# A minibinder against a Paramecium MSP domain

The binder covers a stretch of β-strands on an MSP domain-containing protein from Paramecium. This surface mixes tyrosines and aliphatic side chains with arginines and lysines, and offers exposed backbone for hydrogen bonding.

Target sequence: MQLCPQVDDNEPIVLGNVSEEWQFFLEAWKHIPIKYYSLQVGSGITTNRRLLYINPKREGVSYQIKTNMPHLISIKNNSLILSKDEGMYVKFTITPPSTPCKINVKFVIEDIITQLPVEGIEMEINVKNF

Starting binder, 83 residues: MNKEEIIKLLKEFLQQLREYKASGGKKRLVYFNFPGYDGDDSKDIIELGKKLYKVLDEIKENPELIDEAIKELEKKIEELEKQ

Predicted structure:
């Protein structure tokens, strides 16, 4: 069973200047550490979730978070200011399709000052009928 | 999170470690998302999450630690269930 929106997994749904931002996203993904997450949501049910992000740097950093599927995922706190060893929740809302499926979503976490990618998150969203 | 929810989280984490061991380290270790989106940013829950993420990181670097991690987690769950 599947009929999720079939977008190329490496292609963001909504971006401003698609060509430049898309190339940056793909290139960054090849060279950064990736953490993997998995979750379930009910089909057609808007669902709030949070994930814990822990500062991987040994100093305070301000991070910005972007996703390749902004129509599916609405990030409530797109930026985080983290001290050394500090963790904070990234809070987001999922608006899943009404049909059961699996969707792979990517987040890129960037240092705001340097604008360099630091980490990627790959999240498998299992949309199910409950 | 109340005590029962913490126990559920720890049991899900334990199951993941057992599956990782059974696969010979081939199954991917995944980080958690948490329920309780609004209004519950308890520092105790954040600290628990940091400890569990550290366990994941250590096992990824030193897979031989998996058995000790499983035993410690089993013990912690048992202690919580007896309170």
């Amino acid at each position: 069973m599947q009929l999720c929106p079939q977008v190329d997994d490496n292609e963001p749904i909504v971006l401003g200047n698609v060509s430049e931002e898309w190339q940056f996203f793909l290139e960054a993904w090849k060279h950064i550490p990736i953490k993997y997450y998995s979750l379930q949501v009910g089909s057609g049910i808007t669902t709030n979730r949070r994930l814990l992000y822990i500062n991987p740097k040994r100093e305070g950093v301000s991070y910005q978070i972007k996703t390749n599927m902004p129509h599916l995922i609405s990030i409530k706190n797109n930026s985080l200011i983290l001290s050394k060893d500090e963790g904070m929740y990234v809070k987001f809302t999922i608006t899943p399709p009404s049909t059961p499926c699996k969707i792979n979503v990517k987040f890129v976490i960037e240092d705001i000052i340097t604008q360099l990618p630091v980490e990627g998150i790959e999240m498998e969203i299992n949309v199910k009928n409950f | 999170m109340n005590k029962e929810e913490i126990i559920k989280l720890l049991k899900e984490f334990l199951q993941q470690l057992r599956e990782y061991k059974a696969s010979g380290g081939k199954k991917r270790l995944v980080y958690f998302n948490f329920p309780g989106y609004d209004g519950d940013d308890s520092k105790d829950i954040i600290e628990l999450g940091k400890k569990l993420y550290k366990v994941l990181d250590e096992i990824k670097e030193n897979p031989e630690l998996i058995d000790e991690a499983i035993k410690e987690l089993e013990k912690k769950i048992e202690e919580l269930e007896k309170q």

A long binder loop makes most of the initial contacts, running from target Tyr36 to target Arg49, Arg50 and Lys91. The binder's second helix lies against target Tyr89, Leu52 and Ile54. All structures and binding effects here are computed, coming from a prediction model's assessment of the interface and not from experiment. Each mutant is built on and compared with the reference, the best design up to that point.

## Y53H

Y53H, in the binder's second helix, is predicted to bind more tightly and becomes the reference. Histidine rests against target Leu52 and Ile54 just as tyrosine does. A smaller ring evidently can cover this hydrophobic patch, though the unchanged contacts leave the gain unexplained.

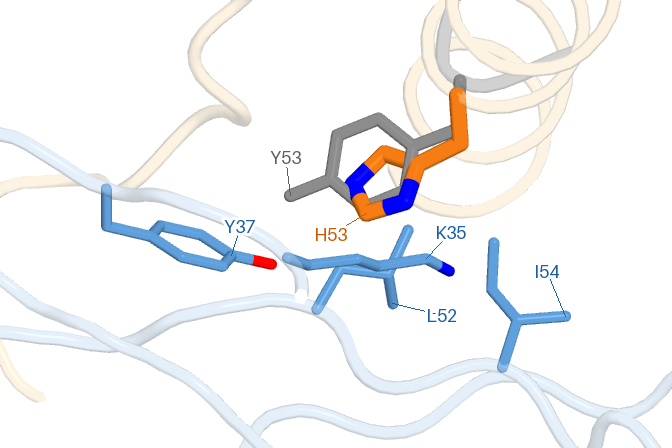
Y53H with target Lys35, Tyr37, Leu52 and Ile54; the old side chain is gray, the new one orange and the target blue. Only one of the repeated predictions is pictured each time, with dashes for its possible hydrogen bonds; the description keeps to bonds found in a majority of the models.

## G36W

G36W, in the binder loop, is predicted to stabilize the complex greatly and is carried forward. Glycine offers only backbone hydrogen bonds, to target Asn48 and Arg50. Tryptophan keeps the first, lies against target Asn48, Arg49, Arg50, Lys76 and Lys91, and hydrogen-bonds to the backbone of target Arg49 and Phe92. It displaces binder Tyr37 from its contacts here. An indole probably suits the site because its broad face can meet long basic side chains while its NH donates a hydrogen bond.

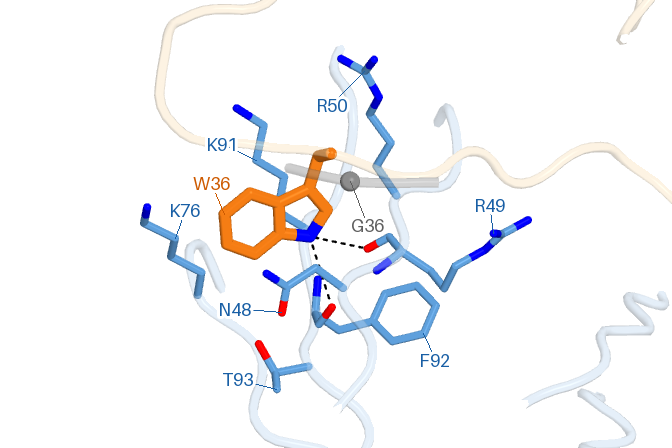
G36W with target Asn48, Arg49, Arg50, Lys76, Lys91, Phe92 and Thr93.

## Y31F

With Y31F, predicted affinity is much lower. Both loop residues contact target Lys35 and Tyr37 and pair their backbone with target Tyr36. Only the hydroxyl is removed, and the contacts do not reveal why it should matter.

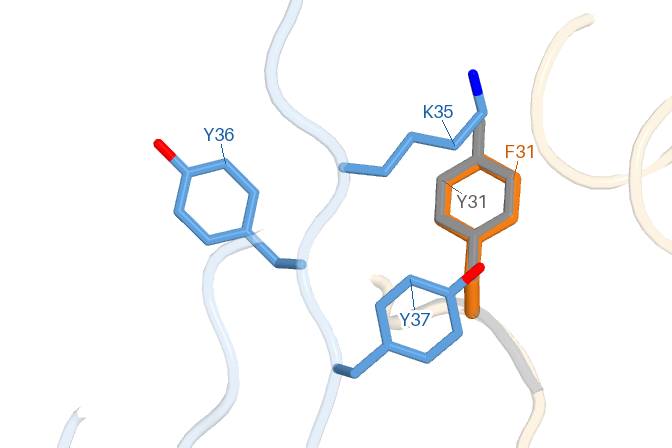
Y31F with target Lys35, Tyr36 and Tyr37.

## P35A

P35A is predicted to be very damaging. The loop proline touches target Arg49 and hydrogen-bonds through its backbone to target Arg50, whereas alanine meets target Leu39 instead. Binder Asn33 also loses its hydrogen bonds to target Arg49. Proline's restricted backbone may be what holds this segment in register.

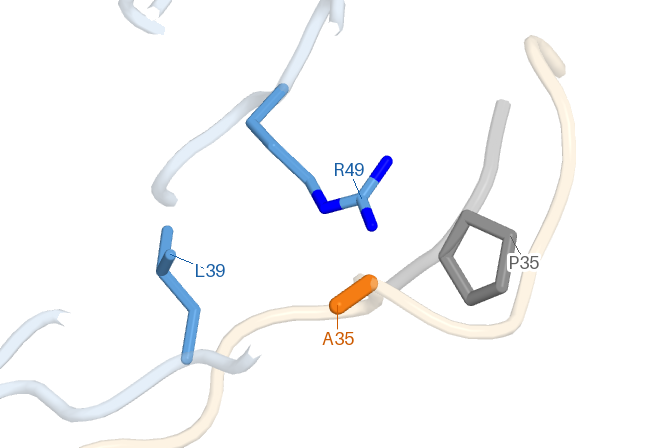
P35A with target Leu39 and Arg49, the old binder superposed on the new pose.

## P35K

P35K is predicted to bind far more weakly. The model cannot place this mutant reliably, so nothing is known of what replaces proline's contacts with target Arg49 and Arg50. Lost rigidity would fit both mutations at this position, and a positive charge near arginines may add to the cost.

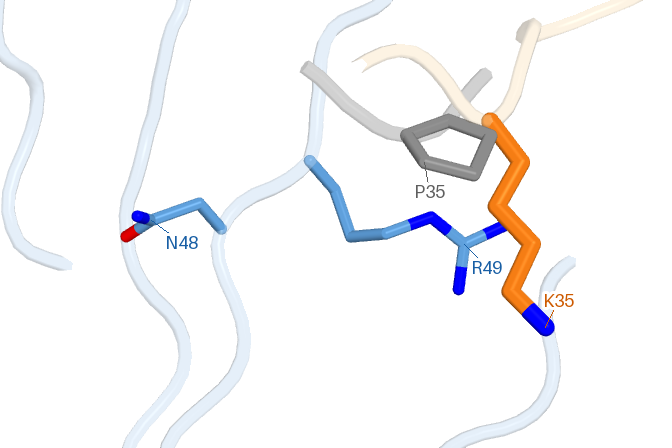
P35K with target Asn48 and Arg49.

## F32Y and D41T

Together, the loop mutations F32Y and D41T are far inferior by the score. In the reference, binder Phe32 only grazes the target, while binder Asp41 forms salt bridges with target Arg50 and Lys91 and contacts target Tyr89. The mutant's placement is uncertain. Removing the carboxylate is a plausible cause, but the two effects cannot be separated.

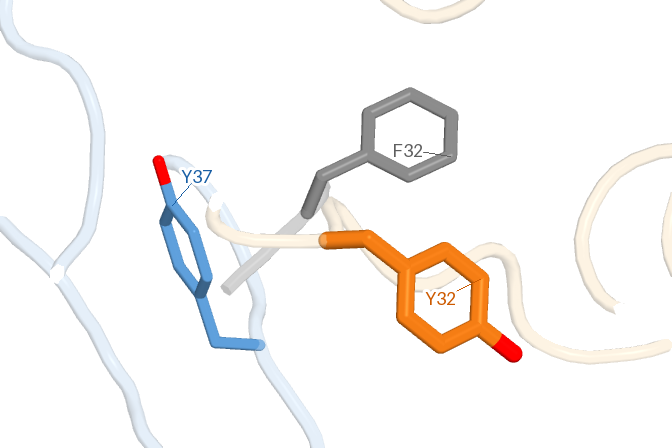
F32Y with target Tyr37, the mutant superposed on the earlier design's pose.

## D40V

D40V is predicted to destabilize the complex severely. The loop aspartate makes only glancing contact with target Lys91, and the valine mutant has no dependable docked position. Aspartate may help shape the loop or complement the nearby positive charge.

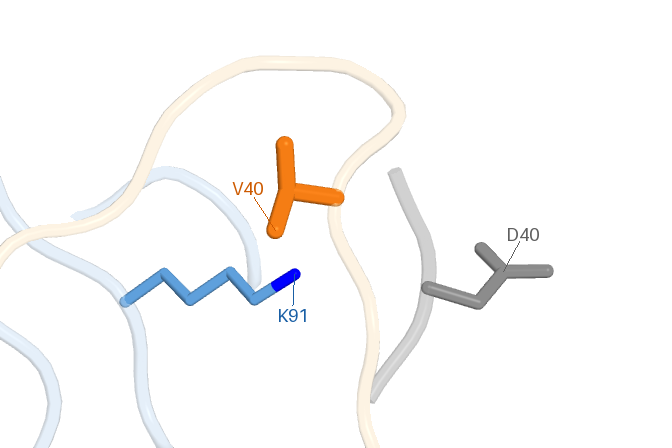
D40V with target Lys91, the mutant superposed on the earlier design's pose.

## M1W

M1W, at the binder's N-terminus, is predicted to bind much more weakly. Methionine and tryptophan both just brush target Arg50, so the contacts offer no explanation.

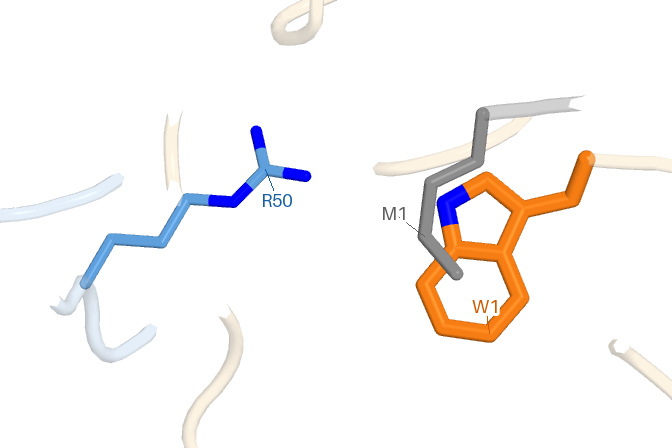
M1W with target Arg50.

## D40W

For D40W, predicted affinity falls sharply. The aspartate near target Lys91 again gives way to a hydrophobic residue, and again the binding mode is unresolved. Since valine and tryptophan differ so much in size, the shared problem is probably the loss of aspartate itself.

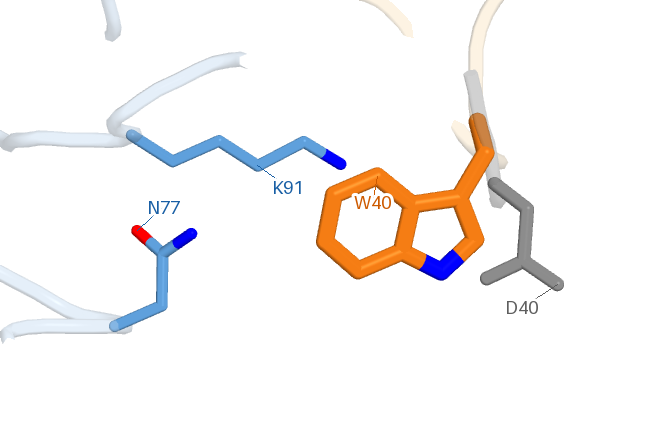
D40W with target Asn77 and Lys91.

## F34Q and W36M

Combining F34Q and W36M in the loop is predicted to be highly damaging. Binder Phe34 pairs its backbone with target Arg50 and lies against that residue and target Tyr89. Glutamine hydrogen-bonds to both but loses the backbone pairing. Methionine replaces tryptophan's whole network with a backbone hydrogen bond to target Arg50. That loss looks costly, although this mutant alone cannot apportion the blame.

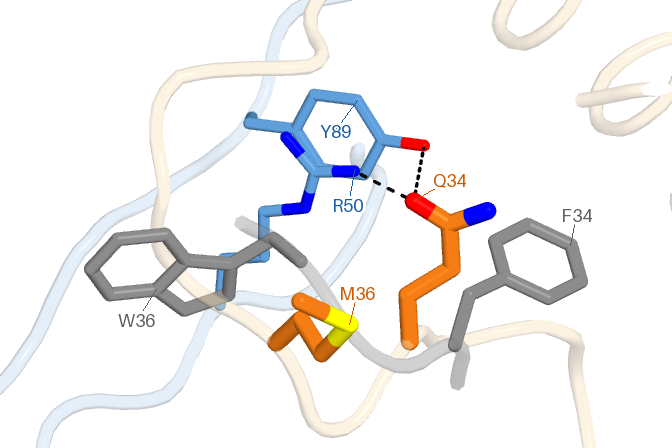
W36M and F34Q with target Arg50 and Tyr89, the old binder superposed on the new pose.

## K50E

K50E, in the second helix, is predicted to bind far more weakly. The lysine hydrogen-bonds to the backbone of target Asp85, while glutamate only touches target Leu52. A carboxylate cannot donate to a backbone carbonyl and may also be repelled by the aspartate, so this part of the target seems to prefer a basic partner.

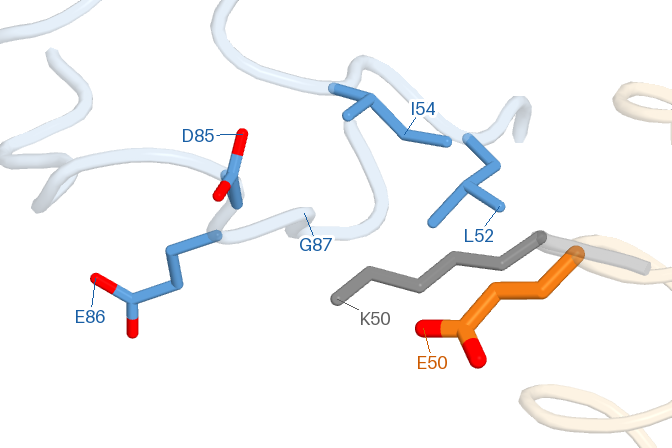
K50E with target Leu52, Ile54, Asp85, Glu86 and Gly87.

## N33T and F34S

The loop pair N33T and F34S is superior by the score and becomes the reference. Threonine gives up asparagine's contacts with target Ser38 and Leu39, still hydrogen-bonds to target Arg49, and nestles against target Tyr37, Arg49 and Arg50. Serine keeps the backbone pairing with target Arg50, trading phenylalanine's contacts with Arg50 and Tyr89 for a side-chain hydrogen bond to the arginine.

New salt bridges also appear from the first helix, joining binder Glu5 to target Arg50 and binder Glu12 to target Arg49. The smaller loop may let this helix approach, but neither mutation can be credited alone.

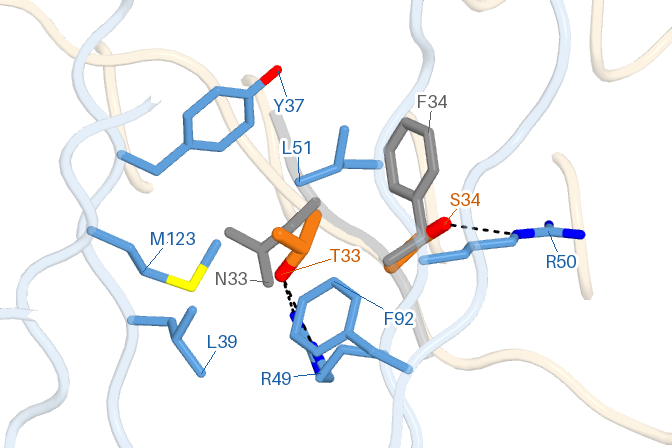
N33T and F34S with target Tyr37, Leu39, Arg49, Arg50, Leu51, Phe92 and Met123.

## W36M

On its own, W36M is predicted to destabilize the complex strongly. Methionine reaches target Asn48, Arg49, Lys76 and Lys91, but loses tryptophan's contact with target Arg50 and its hydrogen bonds to the backbone of target Arg49 and Phe92. The first helix's salt bridges also disappear. Hydrophobic bulk alone seems a poor substitute for the indole's shape and NH.

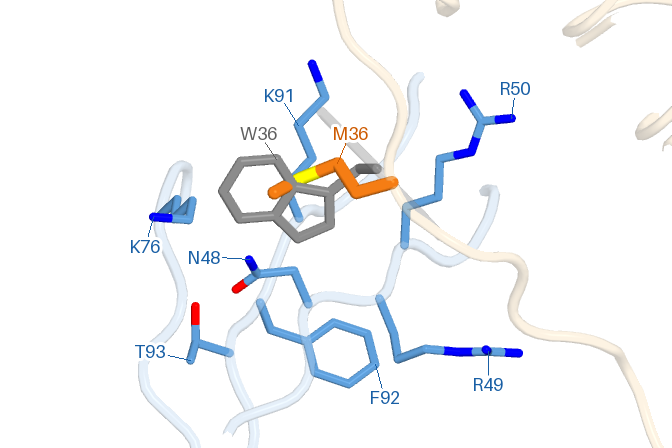
W36M with target Asn48, Arg49, Arg50, Lys76, Lys91, Phe92 and Thr93.

## S34Y

With S34Y, predicted affinity is lower. Tyrosine preserves the backbone pairing and restores ring contacts with target Arg50 and Tyr89, but serine's side-chain hydrogen bond is gone. Binder Asp40 gains a salt bridge to target Arg50, while binder Glu5 and Glu12 lose theirs. The ring may crowd the space the first helix needs.

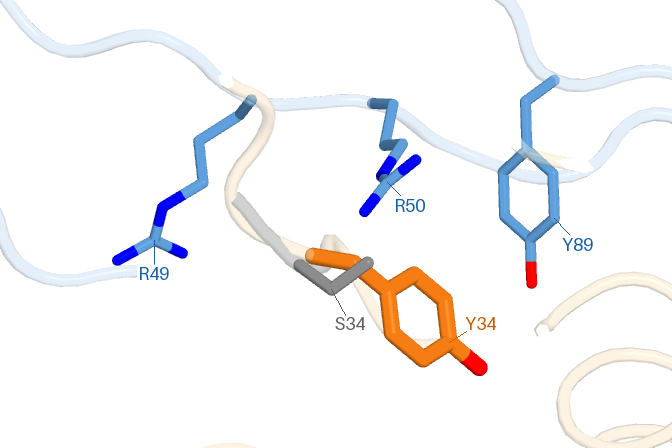
S34Y with target Arg49, Arg50 and Tyr89.

## V30L

V30L is predicted to bind more weakly. Both loop side chains sit against target Tyr36 and Tyr37, yet the first helix loses its salt bridges in the mutant. The longer leucine may shift the binder enough to break them.

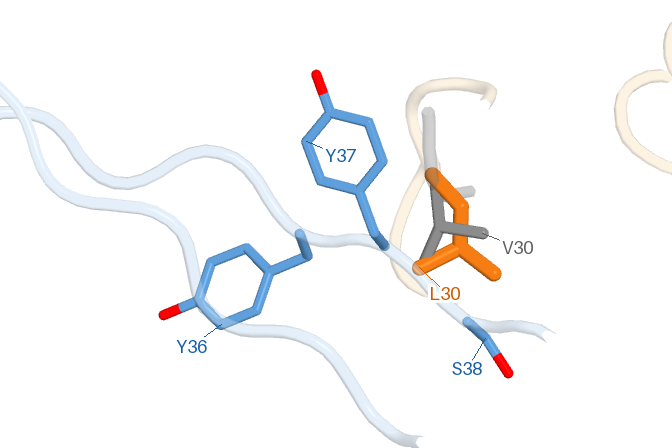
V30L with target Tyr36, Tyr37 and Ser38.

## S34Q

S34Q is inferior by the score. Glutamine keeps serine's backbone pairing, hydrogen-bonds to target Arg50 and additionally reaches target Tyr89. However, the first helix's salt bridges are lost, as is the backbone hydrogen bond from binder Ile45 to target Tyr89. As with tyrosine, extra local contacts seem not to repay the disturbance nearby.

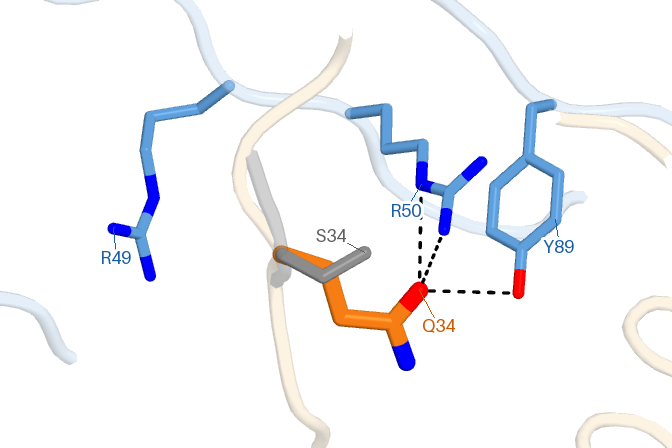
S34Q with target Arg49, Arg50 and Tyr89.

## L9Q

L9Q, in the first helix, is predicted to destabilize the complex. Leucine skims target Tyr89, and glutamine makes no consistent contact. The flanking binder Glu5 and Glu12 lose their salt bridges, suggesting that a hydrophobic residue here helps seat the helix.

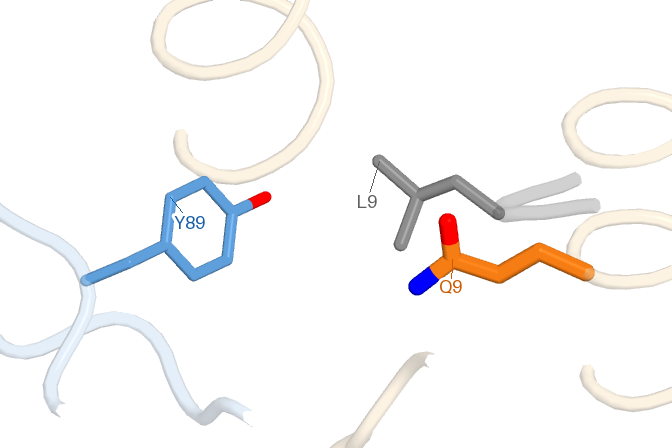
L9Q with target Tyr89.

## R28L

R28L is predicted to be tolerated, with essentially no change, and the reference stays as it is. Both loop residues lean on target Tyr36, so this contact probably relies on aliphatic carbons more than on charge.

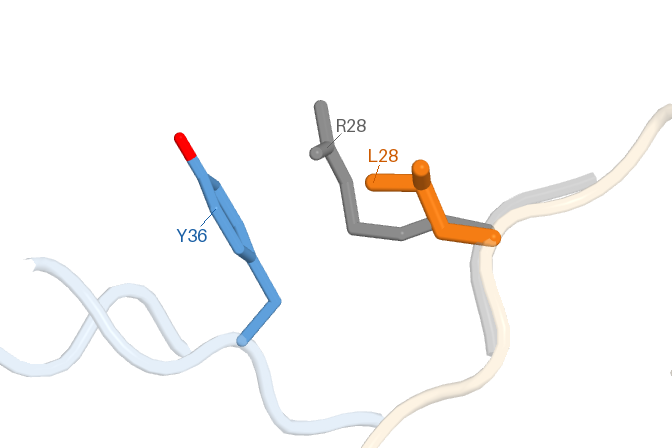
R28L with target Tyr36.

## S34E

S34E is predicted to bind more weakly. Glutamate retains serine's backbone pairing, forms a salt bridge with target Arg50 and hydrogen-bonds to target Tyr89. Meanwhile, binder Glu5 and Glu12 lose their salt bridges, and binder Pro35 loses its hydrogen bond to target Arg50. Aromatic, neutral polar and acidic replacements for serine all share this loss of the helix's salt bridges, which points to size as the likely problem.

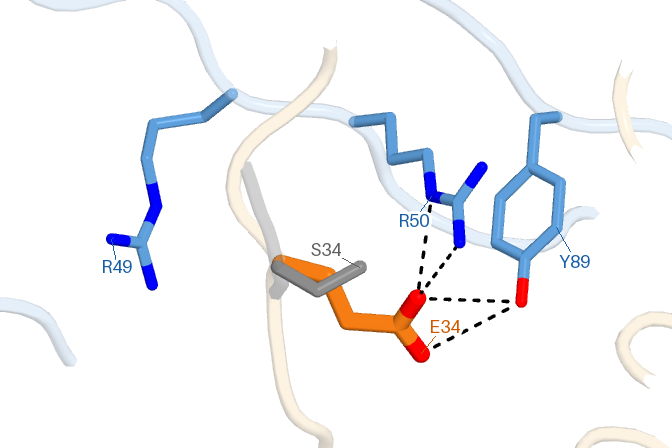
S34E with target Arg49, Arg50 and Tyr89.

## What the target wants from a binder

The best design carries Y53H, G36W, N33T and F34S. It is predicted to bind far more tightly than the starting binder, with a confidently modelled interface.

Final sequence: MNKEEIIKLLKEFLQQLREYKASGGKKRLVYFTSPWYDGDDSKDIIELGKKLHKVLDEIKENPELIDEAIKELEKKIEELEKQ

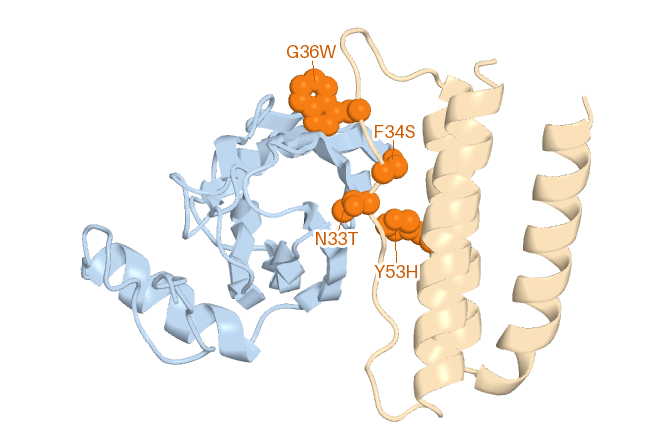
The final complex, with the target pale blue, the binder pale orange and side chains that differ from the start as orange spheres.

The predictions favor a loop anchored by tryptophan at binder position 36, lying among the target's basic side chains and hydrogen-bonding to its backbone. Just before it, they favor small hydroxyl residues at binder positions 33 and 34 and proline at 35, all engaging target Arg49 or Arg50. Binder Tyr31 and Val30 suit the strand around target Tyr36, while binder position 28 accepts arginine or leucine.

The favored charges complement the target. Binder Glu5, Glu12 and Asp41 meet target Arg49, Arg50 and Lys91, while binder Lys50 reaches the backbone of target Asp85. Histidine is preferred over tyrosine at binder position 53, against target Leu52 and Ile54.

The predictions argue against enlarging binder Ser34 or Val30, replacing binder Pro35 or Trp36, reversing the charge of binder Lys50, making binder Asp40 hydrophobic or making binder Leu9 polar. They also disfavor Y31F and M1W, a reminder that a mutation can lower predicted affinity even when its contacts look unchanged.